Tuning a nanobody against Bacillus subtilis EndoA

This site on the endoribonuclease EndoA mixes hydrophobic side chains with charged residues and exposed loop backbone. A binder has to cover the greasy parts without leaving buried polar groups short of partners. All structures and outcomes below are computed, so experiments could tell a different story.

Target sequence: MIVKRGDVYFADLSPVVGSEQGGVRPVLVIQNDIGNRFSPTAIVAAITAQIQKAKLPTHVEIDAKRYGFERDSVILLEQIRTIDKQRLTDKITHLDDEMMDKVDEALQISLALIDF

Starting nanobody: EVQLLESGGGEVQPGGSLRLSCAASGFTVSSLPMSWYRQAPGKQREWVSTIYVGGIADYAESVKGRFTISRDNAKNTLYLQMSSLRAEDTAVYYCATFEVLYRDGEWKPRKYWGQGTLVTVKP

A model of the two together, with the target as the first chain:
């Protein structure tokens, strides 16, 4: 399986503990494409259904209409995880460059690489 | 019920052109992102191109500049215009769309694939 940074897949993130985002859900591939090509694992961020406006600078809103989501959703760049590629099932979509620019900024904030 | 039916595949010489069509029913082609995928014999299915709601298109690096995705809303049809075809473009081409549903706290993917149309680039 070859995945690309910016791909959105369905993945089963269970089991989880506490406030970790689990279950079968969309995930965003955030690992660089060299790692995506050569590693058996991928690094992903969880996506959740938007129940309120984005609360943190690590949250990136997904335009539901643009990407085929029934409900507005949020990428949680503070909920990042390394998973085996076997947990990935179907590719749903791919985020465009404008969206990935926002993801890049949120990742830097989440990992304390820049101030917010 | 969502249905996707590809057509336009066939044999073509290297450097030639083909236009693939995907007739959609059960939804409007402008209301969901629409994609082309392909699968060569013995290979995994690979993404080729997507046209998003709003009309922006994206392409796999291997086809940029040679393939153009488009749609005709009046005919409810997705197209892939292929040019400068090469032997490595030989594959079954699939039209696809996906919905991401969220109901009662559960995520539900809805995946729709066509049956595929064969493109063969011959020597």
């Amino acid at each position: 399986m070859i995945v690309k940074r910016g791909d959105v897949y369905f993945a089963d993130l269970s089991p989880v503990v506490g406030s970790e985002q689990g279950g079968v859900r969309p995930v965003l591939v955030i690992q660089n494409d060299i790692g995506n090509r050569f590693s058996p694992t991928a690094i992903v961020a969880a996506i959740t259904a938007q129940i309120q406006k984005a609360k943190l600078p690590t949250h990136v809103e997904i335009d539901a209409k643009r990407y085929g989501f029934e409900r507005d959703s949020v990428i949680l760049l503070e909920q990042i995880r390394t998973i085996d590629k076997q947990r990935l099932t179907d590719k749903i979509t791919h985020l465009d460059d404008e969206m990935m620019d926002k993801v890049d900024e949120a990742l830097q904030i989440s990992l304390a690489l820049i101030d917010f | 019920e969502v249905q996707l039916l590809e057509s336009g595949g066939g044999e073509v010489q290297p450097g030639g052109s083909l236009r693939l069509s995907c007739a959609a029913s059960g939804f409007t082609v402008s209301s969901l992102p629409m994609s082309w995928y392909r699968q060569a014999p013995g290979k995994q299915r690979e993404w080729v191109s997507t046209i998003y709601v709003g009309g922006i298109a994206d392409y796999a690096e291997s086809v940029k500049g040679r393939f153009t995705i488009s749609r005709d809303n009046a005919k409810n049809t997705l197209y892939l215009q292929m040019s400068s075809l090469r032997a490595e473009d030989t594959a079954v081409y699939y039209c696809a769309t996906f919905e991401v549903l969220y109901r009662d706290g559960e995520w539900k993917p809805r995946k729709y694939w066509g049956q595929g149309t064969l493109v063969t680039v011959k020597p």

Numbering is sequential along each chain, with no antibody scheme. Each mutant is built on, and compared with, the best design so far, called the template.

1. Y52→Q and V53→W. In CDR2, Y52 rests on target Y67 and hydrogen-bonds to the H94 backbone, while V53 touches target K65 and R66. The pair is predicted to diminish binding. Q52 keeps the backbone bond and adds one to target T93 but leaves Y67, and W53 touches only R66. Lost packing on this target helix may outweigh new framework contacts with target D90 and K91.

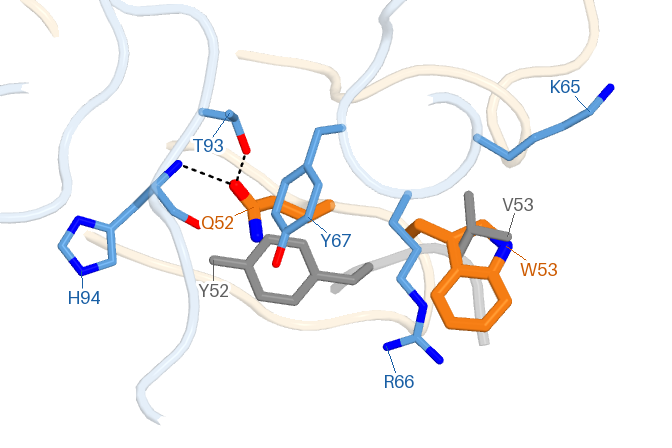
Y52→Q and V53→W near target K65, R66, Y67, T93 and H94, with old side chains gray, new ones orange and target residues blue. Here and below, any dashes link polar atoms that lie close in one sampled model; a bond that most other predictions lack is treated as absent in the text.

2. W107→M and P109→M. In CDR3, W107 covers target F10, R25, P26, I47 to A49 and F69, and P109 also meets F10. Predicted binding is probably weaker. M107 retains only F10, P26 and F69, while M109 adds target D90. A flexible chain may be a poor replacement for a broad ring, though the substitutions are not tested separately.

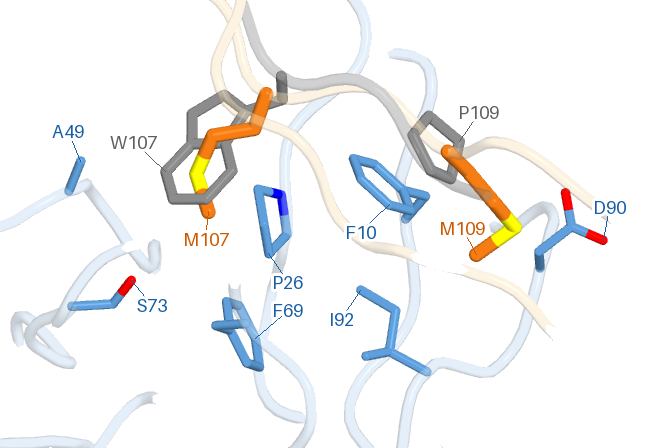
W107→M and P109→M among target residues including F10, P26, F69 and D90.

3. P109→I. The proline lies against target F10. This mutant is expected to be a stronger binder and becomes the template. I109 keeps F10 and extends to target D90, so a larger branched side chain plausibly fills the space better.

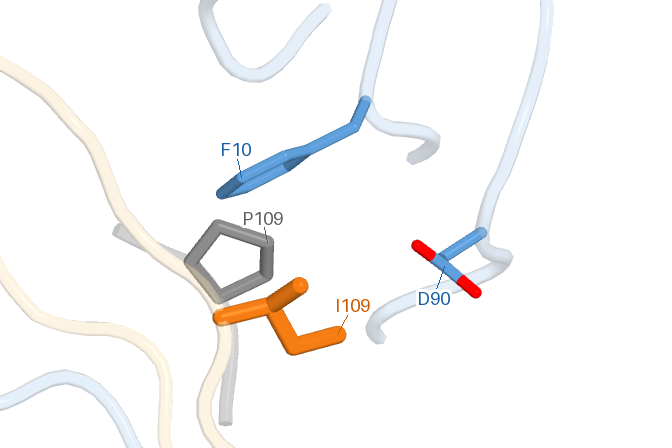
P109→I beside target F10 and D90.

4. L32→Y and P33→W. These CDR1 residues only graze target G68 and I92, respectively. Predicted binding is far weaker. W33 contacts I92 and hydrogen-bonds to the target Y67 backbone, but Y32 finds no stable partner, and binder V53 loses target R66 and Y67. The added bulk may displace neighboring CDR2.

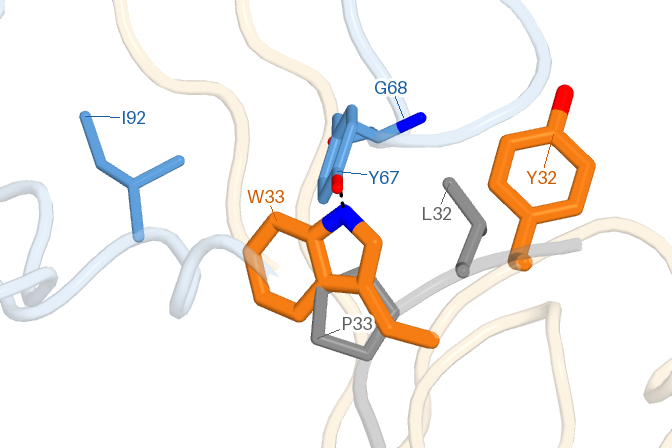
L32→Y and P33→W near target Y67, G68 and I92.

5. P33→V and K111→Y. P33 brushes target I92, and K111 forms a salt bridge with target D90. The mutant is expected to be a weaker binder. V33 remains peripheral, while Y111 lies against D90 and hydrogen-bonds to it. Binder Y52 and D58 lose their polar links to target K91, which may contribute.

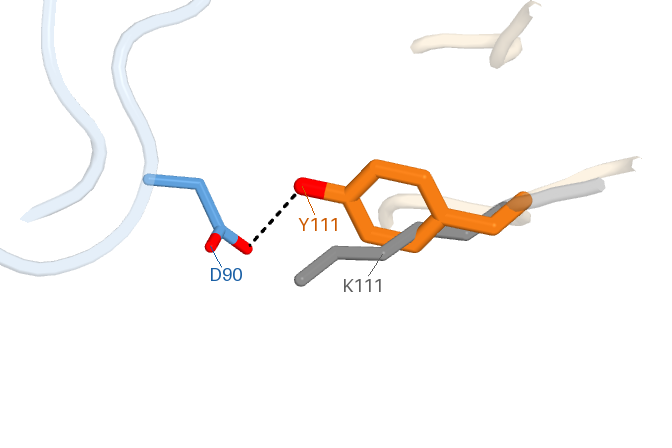
K111→Y beside target D90.

6. K108→W. The lysine makes only glancing contact with target F10. Predicted binding is about the same, and the template stays. Tryptophan engages F10 no more closely, suggesting that this position lies mostly outside the interface.

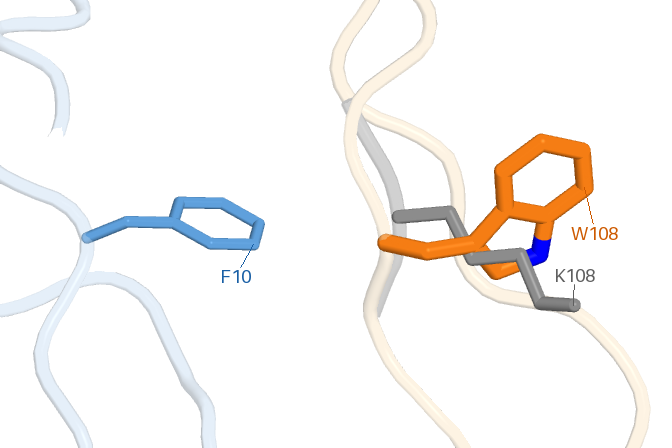
K108→W near target F10.

7. K108→L and K111→N. K108 skims target F10, while K111 pairs with target D90. Together they leave predicted binding essentially unchanged and are not kept. L108 stays marginal and N111 has no lasting target contact, so the salt bridge appears dispensable here, perhaps because water competes for it.

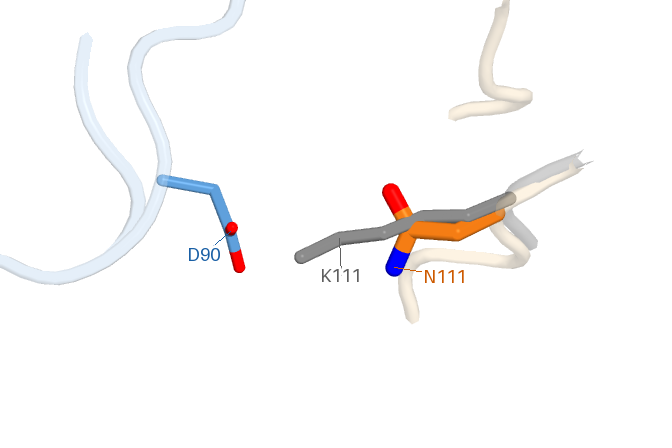
K111→N near target D90.

8. Y52→F and K108→R. In this template, Y52 lies along target K91, I92 and T93 and hydrogen-bonds to K91, while K108 hardly reaches target F10. The mutant is expected to bind about as well as the template, which stays. F52 keeps the packing without the hydrogen bond, and R108 remains peripheral. The ring seems to matter more than its hydroxyl.

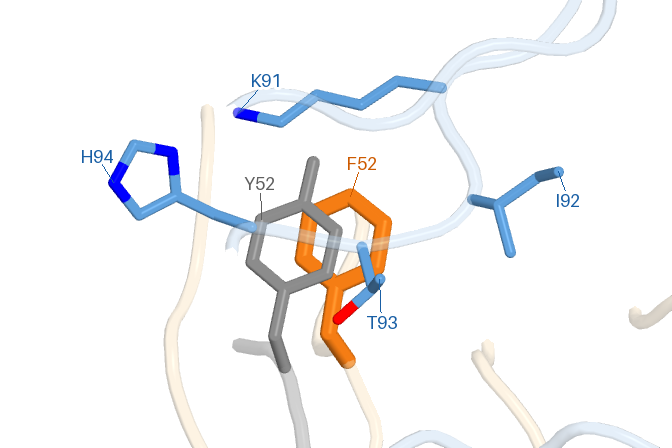
Y52→F along target K91 to H94.

9. V53→E and K111→H. V53 sits against target R66 and Y67, and K111 bridges to target D90. These substitutions are predicted to diminish binding. E53 adds hydrogen bonds to target T93 and the G68 backbone, H111 scarcely meets D90, and binder Y52 loses its bond to target K91. Since asparagine is tolerated at 111, the cost of desolvating glutamate is a reasonable suspect, though unproven.

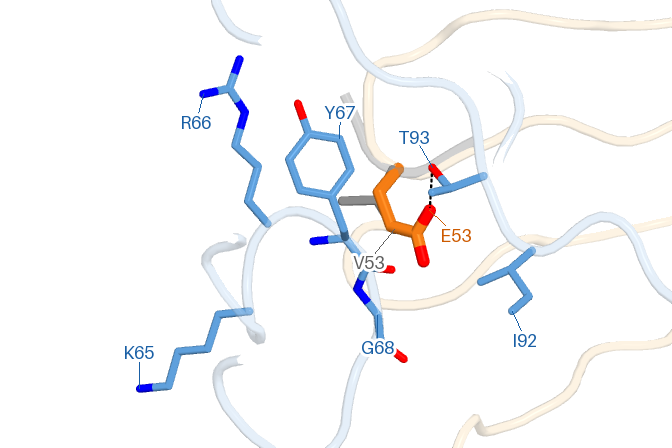
V53→E near target K65 to G68, I92 and T93.

10. Y52→F and W107→F. Y52 contacts target K91 to T93, and W107 spans target F10, R25, P26, T48, A49 and F69. Predicted binding is slightly stronger, and both substitutions enter the template. F52 gives up the K91 hydrogen bond and F107 gives up F69, with their other contacts intact. Phenyl rings seem sufficient, but the contacts do not explain the gain.

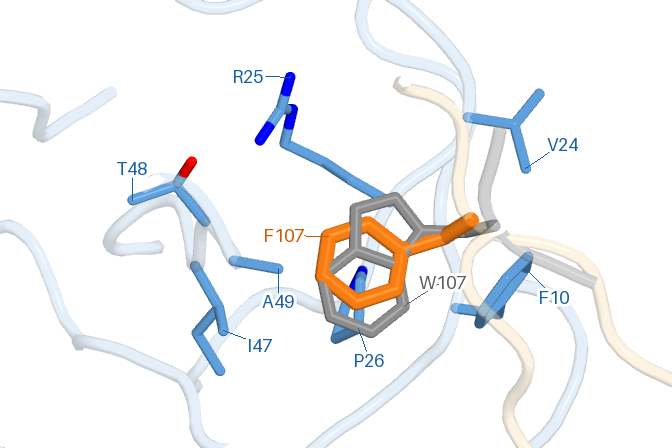
W107→F among target F10, V24 to P26 and I47 to A49.

11. F52→Y. The phenylalanine covers target K91, I92 and T93. Restoring the hydroxyl probably weakens predicted binding. Y52 regains the K91 hydrogen bond, but its packing shifts to target T93 and H94. Satisfying the hydroxyl may draw the ring away from hydrophobic I92 in this background.

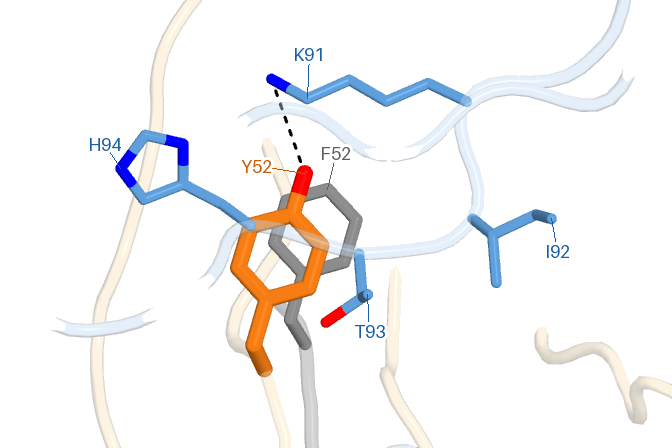
F52→Y along target K91 to H94.

12. I109→V. The isoleucine touches target F10 and D90. Trimming it is predicted to diminish binding. V109 keeps only F10, and binder F52 loses its packing on target K91 to T93 as CDR1 gains contacts around target R66 to G68. The extra carbon may help seat the whole nanobody.

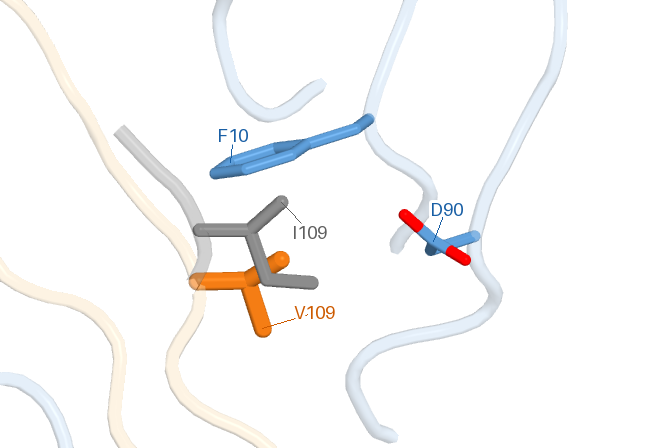
I109→V beside target F10 and D90.

13. I56→T. This CDR2 residue lightly brushes target H94. Predicted binding hardly changes, and the template is retained. T56 has no persistent target contact, consistent with a position on the rim.

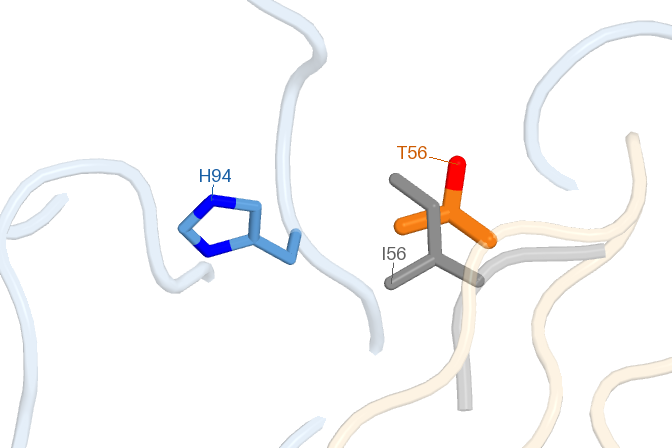
I56→T near target H94.

14. V100→L and K108→I. V100 nestles among target F10, F69 and I92 and makes a main-chain hydrogen bond with target E70, while K108 grazes F10. The pair is predicted to boost binding and joins the template. L100 preserves those contacts and reaches target P26, and binder I109 gains I92. Because I108 stays peripheral, fuller packing by leucine is the likelier cause, although neither substitution is isolated.

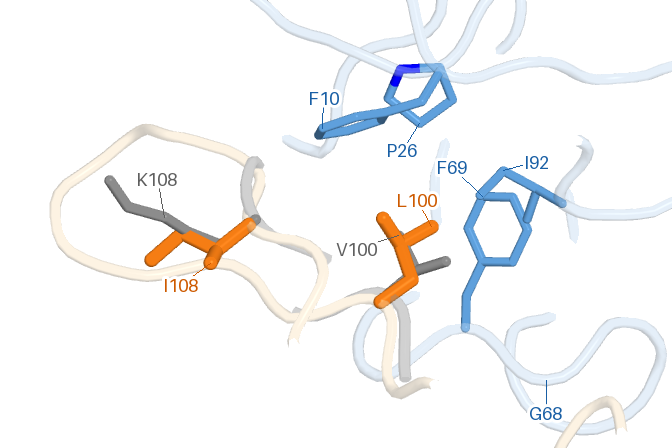
V100→L and K108→I near target F10, P26, G68, F69 and I92.

15. F98→L and L100→F. F98 leans on target I92, and L100 contacts target F10, P26, F69 and I92. The result is expected to be a much weaker binder. F100 keeps the same partners, but L98 leaves I92 and only skims target D90 and K91. Lost packing at 98, crowding at 100, or both could be responsible.

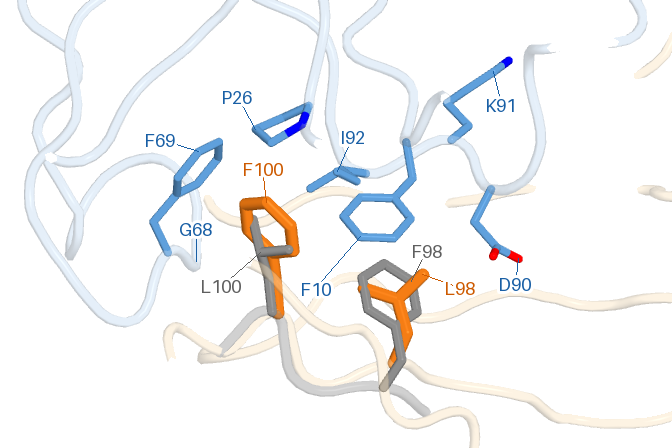
F98→L and L100→F among target residues including F10, P26, F69 and I92.

The best design is mutant 14, carrying Y52→F, V100→L, W107→F, K108→I and P109→I. Its predicted binding is far stronger than that of the starting nanobody, with moderate confidence in the modelled interface.

Final sequence: EVQLLESGGGEVQPGGSLRLSCAASGFTVSSLPMSWYRQAPGKQREWVSTIFVGGIADYAESVKGRFTISRDNAKNTLYLQMSSLRAEDTAVYYCATFELLYRDGEFIIRKYWGQGTLVTVKP

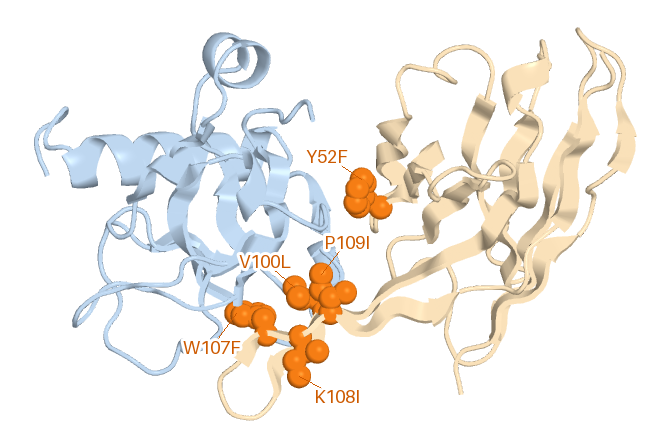
The final complex, with the target pale blue, the binder pale orange and side chains that differ from the start as orange spheres.

For this target, the predictions favor closely fitted hydrophobic cover of F10, P26, F69 and I92. Binder CDR3 supplies most of it, with phenylalanine at 98, leucine at 100, an aromatic ring at 107 and isoleucine at 109. In CDR2, they favor phenylalanine at 52 against target K91 to T93, and keeping the small valine at 53. Around this core, the model retains backbone hydrogen bonds to target E70 and salt bridges from binder R103 to E70 and from binder D58 to target K91.

Binder positions 56 and 108 look tolerant, and the K111 salt bridge appears optional. The predictions disfavor shortening 109 to valine. On the less direct evidence of paired substitutions, they also disfavor bulky rings at 32 and 33, a large or acidic residue at 53, removing the ring at 52 or 107, and moving the ring from 98 to 100.